The binder covers a largely helical surface on a regulatory protein from Rhodobacterales. One part of this surface is polar, with acidic side chains and a lysine near an isoleucine. The adjoining part is mostly hydrophobic, with a phenylalanine, a tryptophan and a methionine around glycines that leave the backbone exposed. The binder is a minibinder of 94 residues.

Target sequence: MRLSFVAAALCLLPAFSWAEVRLIMAEERGCIYCARWNAEIADIYPKTPEGRTAPLLRYDIQRDVAPIELASRVVFTPTFVLVKDGMEIDRLEGYPGEDFFWGILGMMLNRADIPLKAEDDTR

Starting binder sequence: QNRFGLILFKDDEEDNERLFQFYVPKAMSLALLKTGGDVEEALELVEEFREALIEEIGDEEVVEEIVEAAKEKIERLASQPDFSYMRRANLYQQ

All structures and outcomes here come from computed models of the complex and an assessment of their interfaces, with nothing measured.

At the start, the binder's second helix, from Q21 to K34, supplies most of the interface. Binder loop residues L8, F9 and D12 gather around target K47, while K73 and L77 in the fourth helix meet target D99 and F100, respectively. Each round makes a mutation in the running best and is judged against that design.

## Round 1: K26R

K26R is predicted to weaken binding. In the binder's second helix, K26 forms a salt bridge with target E50 and lies against target W102. Lysine suits this pairing, with a hydrocarbon stem for the ring and a charged tip for the acid.

Arginine keeps the charge, but its broader end may fit less well. The variant cannot be placed reliably on the target, so this remains an inference. K26 stays.

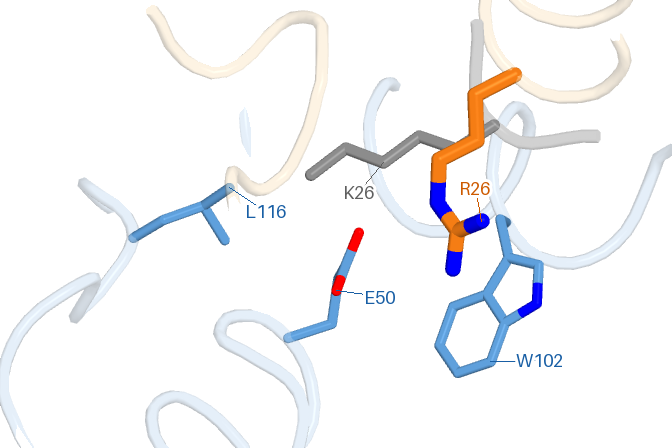
K26R beside target E50, W102 and L116, with the old side chain in gray, the new one in orange and target residues in blue. Throughout, dashed lines are the polar contacts of just the one model drawn; the text follows the consensus of the predictions, so the two can differ.

## Round 2: Q21M

The calculation disfavors Q21M. Binder Q21, earlier in the same helix, hydrogen-bonds to the backbone of target E40 and touches target I44. Methionine could offer a nonpolar surface to I44, but its side chain cannot donate a hydrogen bond, which may account for the loss. The model is too uncertain to show its actual contacts, and Q21 is retained.

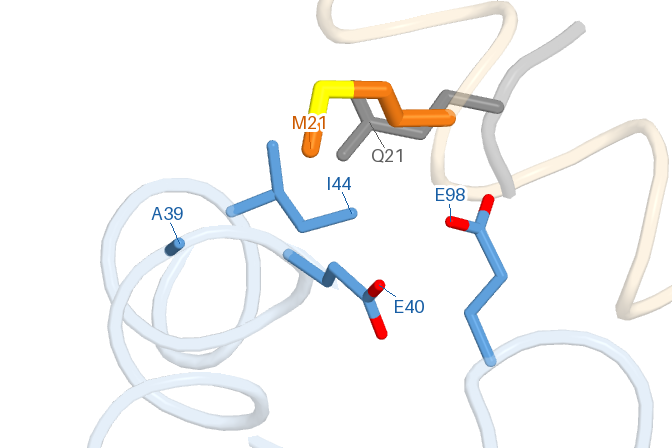
Q21M with target A39, E40, I44 and E98.

## Round 3: S29N

S29N brings a large predicted loss. Binder S29 sits in the middle of the second helix's contact face, where it hydrogen-bonds to the backbone of target D99 and G103 and rests against F100.

A small hydroxyl-bearing residue lets a helix approach another backbone closely. Asparagine can also form hydrogen bonds, but probably needs more room than this spot allows. No dependable binding arrangement emerges, and the mutation is dropped.

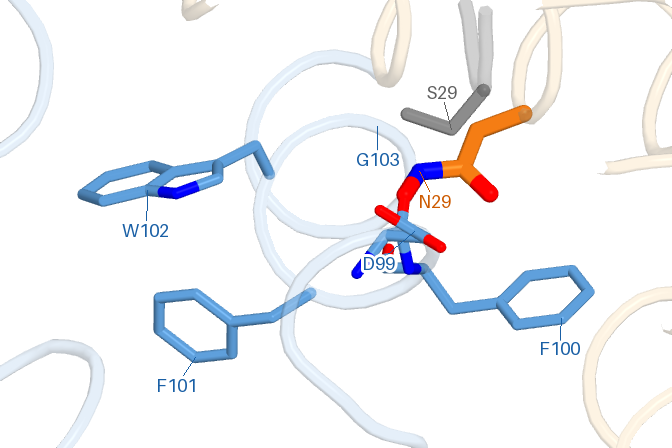
S29N among target D99, F100, W102 and G103.

## Round 4: S29K

With S29K, predicted binding is reduced. A lysine near target D99 might seem to offer a salt bridge, but the serine it replaces bonds to that residue's backbone. A long, flexible side chain is unlikely to reproduce such short-range geometry. The variant's placement is uncertain, leaving no contacts to explain why lysine costs less than asparagine. The starting design remains the running best.

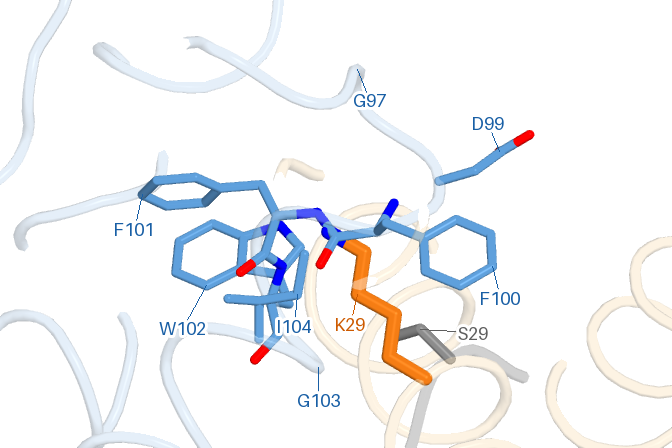
S29K laid onto the earlier design's pose, with target D99, F100, W102, G103 and I104 among the residues drawn.

## Round 5: R76E

R76E is disfavored by the calculation. Binder R76, in the fourth helix, has no consistent contact with the target, and the variant yields no trustworthy model of the complex, so contacts do not explain the result. Reversing the charge might be unfavorable near an acidic target surface, or might disturb the binder's own helices. R76 is kept.

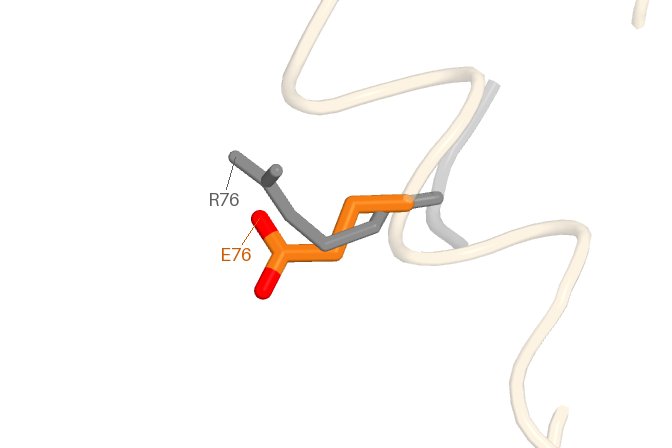
R76E, with no target residue close enough to be drawn.

## Round 6: F22Y

F22Y is predicted to strengthen binding. In the second helix, binder F22 lies against target T48, P49, E50 and W102. Tyrosine keeps the ring against T48, E50 and W102 and adds a hydrogen bond to E50. Elsewhere, binder L8 loses touch with target R52.

The added hydroxyl is the likely source of the gain. Where a phenylalanine ring ends near an acidic group, tyrosine can supply a polar partner while preserving most of the packing. The F22Y design becomes the running best.

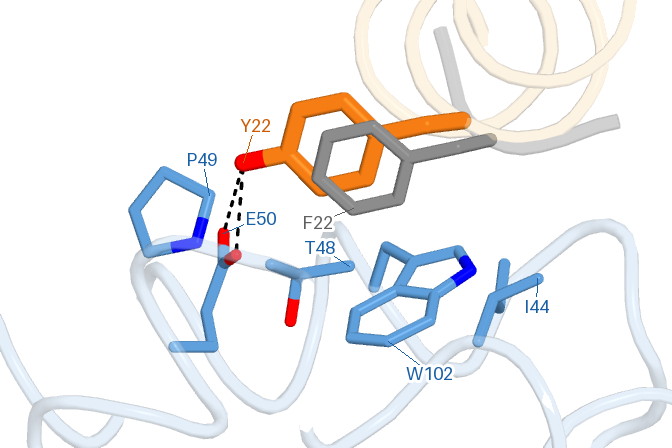
F22Y with target I44, T48, P49, E50 and W102.

## Round 7: S29L

The modelled interface deteriorates sharply with S29L. Leucine lacks the hydroxyl that suits binder S29 to the backbone of target D99 and G103, and it adds branched bulk. The binder no longer settles convincingly on the target.

Polar, charged and hydrophobic replacements have now all lost ground here. Each is larger than serine, which suggests that size and hydrogen-bond geometry govern the position. S29 stays.

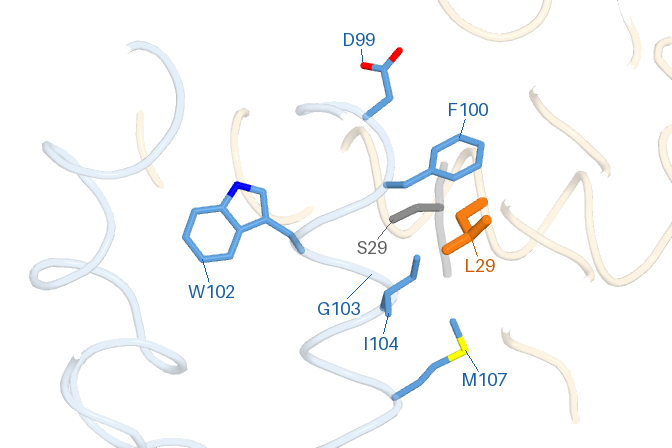
S29L near target D99, F100, W102, G103, I104 and M107.

## Round 8: P25N

P25N gives a large predicted gain. Binder P25 touches target D99 from within the second helix, and asparagine does the same, but the binder as a whole shifts. Binder D15 now lies against target K47 and forms a salt bridge with it, and binder L19 meets target I44 as binder Q21 leaves it. Binder R18 also loses its unfavorable proximity to the like-charged target K47.

Proline lacks the backbone NH needed for regular helical hydrogen bonding. Replacing it plausibly lets the helix relax and present its earlier turns to the target, so the benefit may arise well away from the mutated side chain. The running best is now F22Y/P25N.

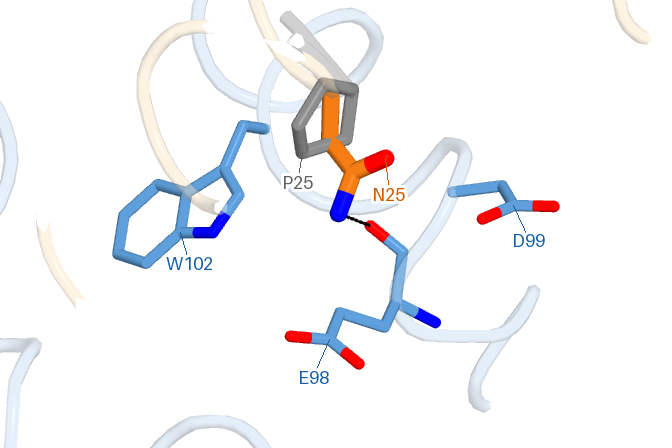
P25N beside target E98, D99 and W102.

## Round 9: R87I

Predicted binding is improved by R87I. In the binder's fifth helix, R87 has no lasting target contact, whereas isoleucine settles against target F100. Binder N90, about a turn along, also gains contact with target F100 and I104.

A compact hydrocarbon side chain suits the phenylalanine ring, and it appears to bring this helix into the hydrophobic part of the interface. The mutation is carried forward, giving F22Y/P25N/R87I.

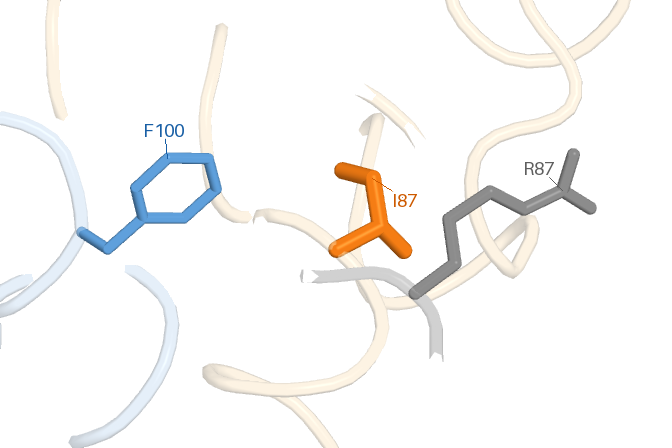
R87I with target F100.

## Round 10: L33P

L33P is predicted to weaken binding greatly. Binder L33, late in the second helix, spans target F100, G103, I104 and M107, while proline reaches only F100. Binder K26 also loses its packing against target W102, S29 its hydrogen bond to the target D99 backbone, and L32 its contact with target F100.

New contacts from binder D15 to target I44 and from binder M28 to target F100 do not compensate. Proline probably both removes useful hydrophobic surface and distorts the helix, and this round cannot separate those effects. L33 is retained.

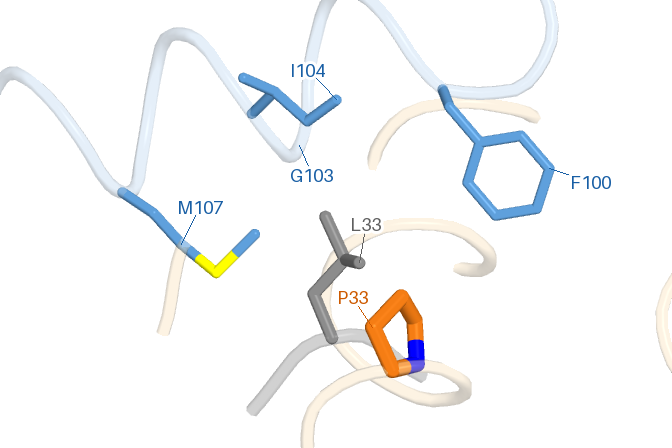
L33P with target F100, G103, I104 and M107.

## Round 11: F9I

F9I leaves predicted binding essentially unchanged. This binder loop residue touches target I44, K47 and T48 in the starting design, but has no persistent target contact in the running best. Isoleucine makes none either, which fits the neutral outcome. A position's role needs rechecking as a design changes. F9 stays.

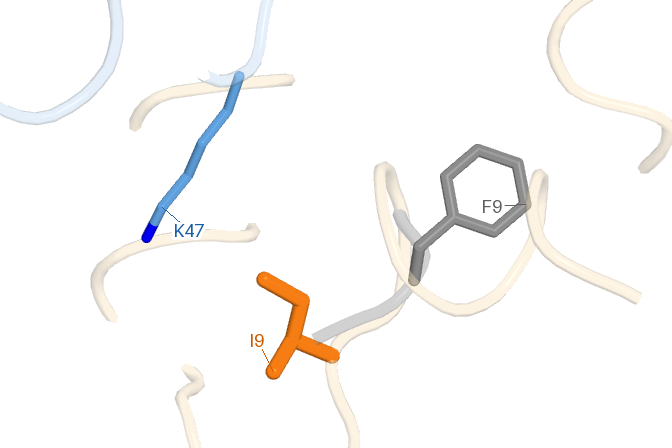
F9I near target K47, with the old binder laid onto the new pose.

## Round 12: Q80M

The calculation is about indifferent to Q80M. Binder Q80 lies in the loop between the fourth and fifth helices, and neither glutamine nor methionine engages the target there. Extra hydrophobic surface presumably offers little without a partner within reach. The mutation is not carried forward.

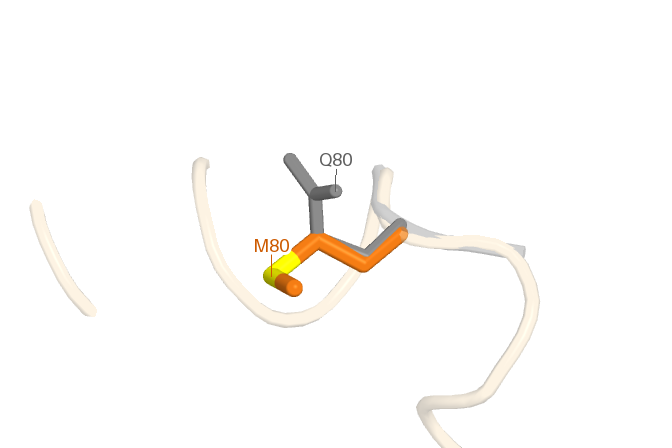
Q80M, with no target residue near enough to appear.

## Round 13: L32P

With L32P, the modelled interface deteriorates. Binder L32 leans on target F100 from the second helix, and proline gives up that contact. Binder L91 gains a contact with target M107, but the balance is still a loss.

Reduced cover of F100 and strain in the helix are both plausible causes. The penalty is smaller than for L33P, in keeping with the narrower role of L32. The leucine is kept.

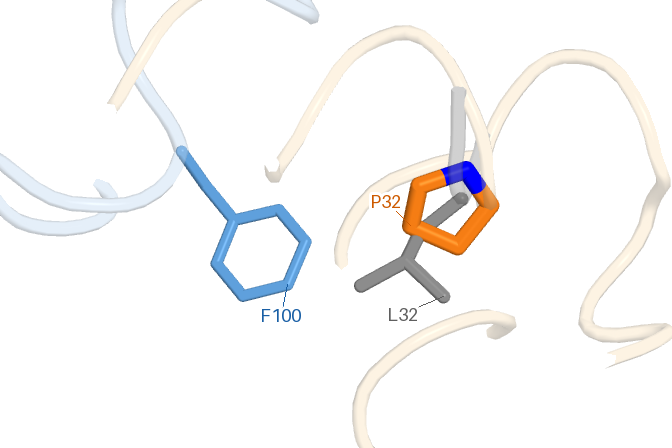
L32P beside target F100.

## Round 14: N90L

N90L produces no clear predicted gain or loss. Binder N90, in the fifth helix, touches target F100 and I104, whereas leucine touches only F100. Binder M28 gains contact with F100, while binder S29 loses its hydrogen bond to the backbone of target D99.

These changes may roughly cancel. Even beside a hydrophobic patch, a more hydrophobic residue need not fit better. N90 stays.

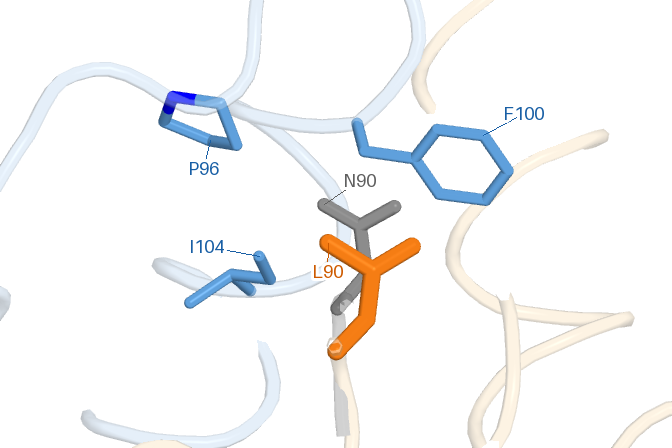
N90L with target P96, F100 and I104.

## Round 15: L30S

Predicted binding is about the same with L30S. Binder L30, in the second helix, covers target G103, G106 and M107, while serine only grazes G103. Losing this packing might be expected to cost something, and the contacts do not explain why it does not. One possibility is that neighboring binder L33 and K34 cover enough of the patch. The running best keeps L30.

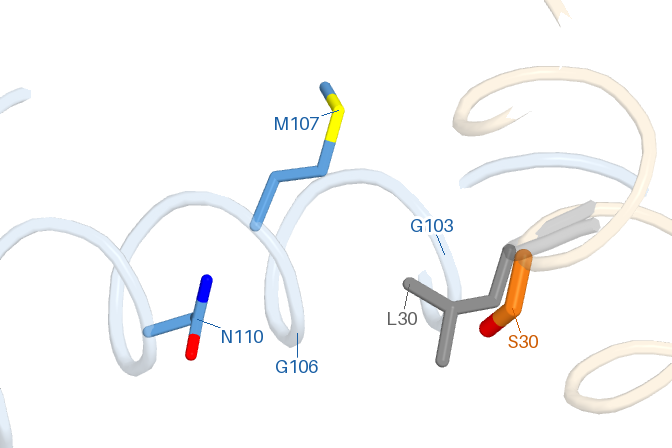
L30S near target G103, G106, M107 and N110.

## Round 16: L30Y

L30Y is neither favored nor disfavored by the calculation. Tyrosine keeps the leucine's contacts with target G106 and M107 but not the one with G103. Since a small polar residue and a large aromatic one both fare about as well as leucine, this binder position appears tolerant. The running best is unchanged.

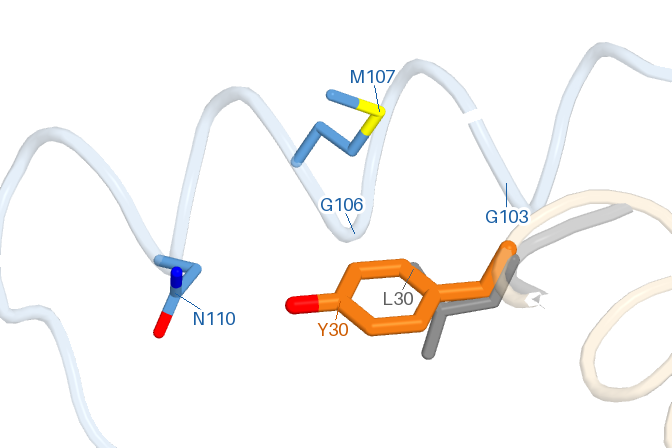
L30Y with target G103, G106, M107 and N110.

## The resulting design

The best design overall is F22Y/P25N/R87I. Its interface is modelled with confidence, and its predicted binding is greatly improved over the start.

Final binder sequence: QNRFGLILFKDDEEDNERLFQYYVNKAMSLALLKTGGDVEEALELVEEFREALIEEIGDEEVVEEIVEAAKEKIERLASQPDFSYMIRANLYQQ

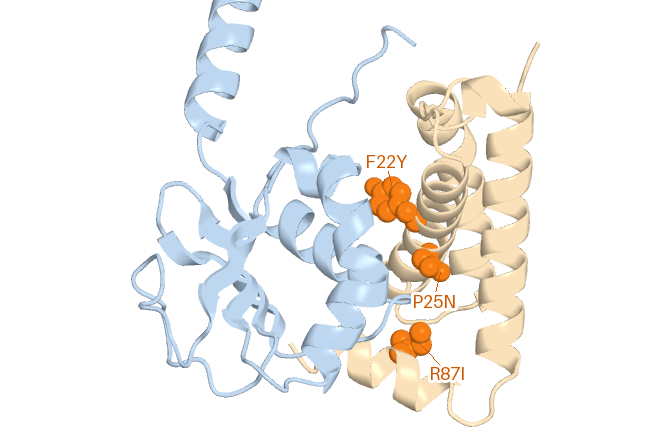
The whole final complex, with the target in pale blue, the binder in pale orange and the side chains that differ from the start as orange spheres.

## What this target wants from a binder

The predictions favor a helix laid across the site, with a small hydrogen-bonding residue, S29, against the backbone of target D99 and G103. Beside target E50 and W102, they favor side chains that combine packing with a polar bond: tyrosine at binder position 22 and lysine at 26. Asparagine is preferred to proline at 25, in an arrangement that pairs binder D15 with target K47 and binder L19 with target I44.

Around target F100, the models favor nonpolar cover from several helices, supplied by binder L32, L33, L77, M86 and I87, with L33 also reaching target I104 and M107. Binder K73 complements the nearby target D99. Binder positions 9, 30, 80 and 90 accept the replacements tried without clear benefit.

The calculation disfavors the larger residues tried at binder position 29, proline within the contact helix, and arginine at 26. In the starting design, it also disfavors methionine in place of the hydrogen-bonding Q21 and a reversal of charge at R76.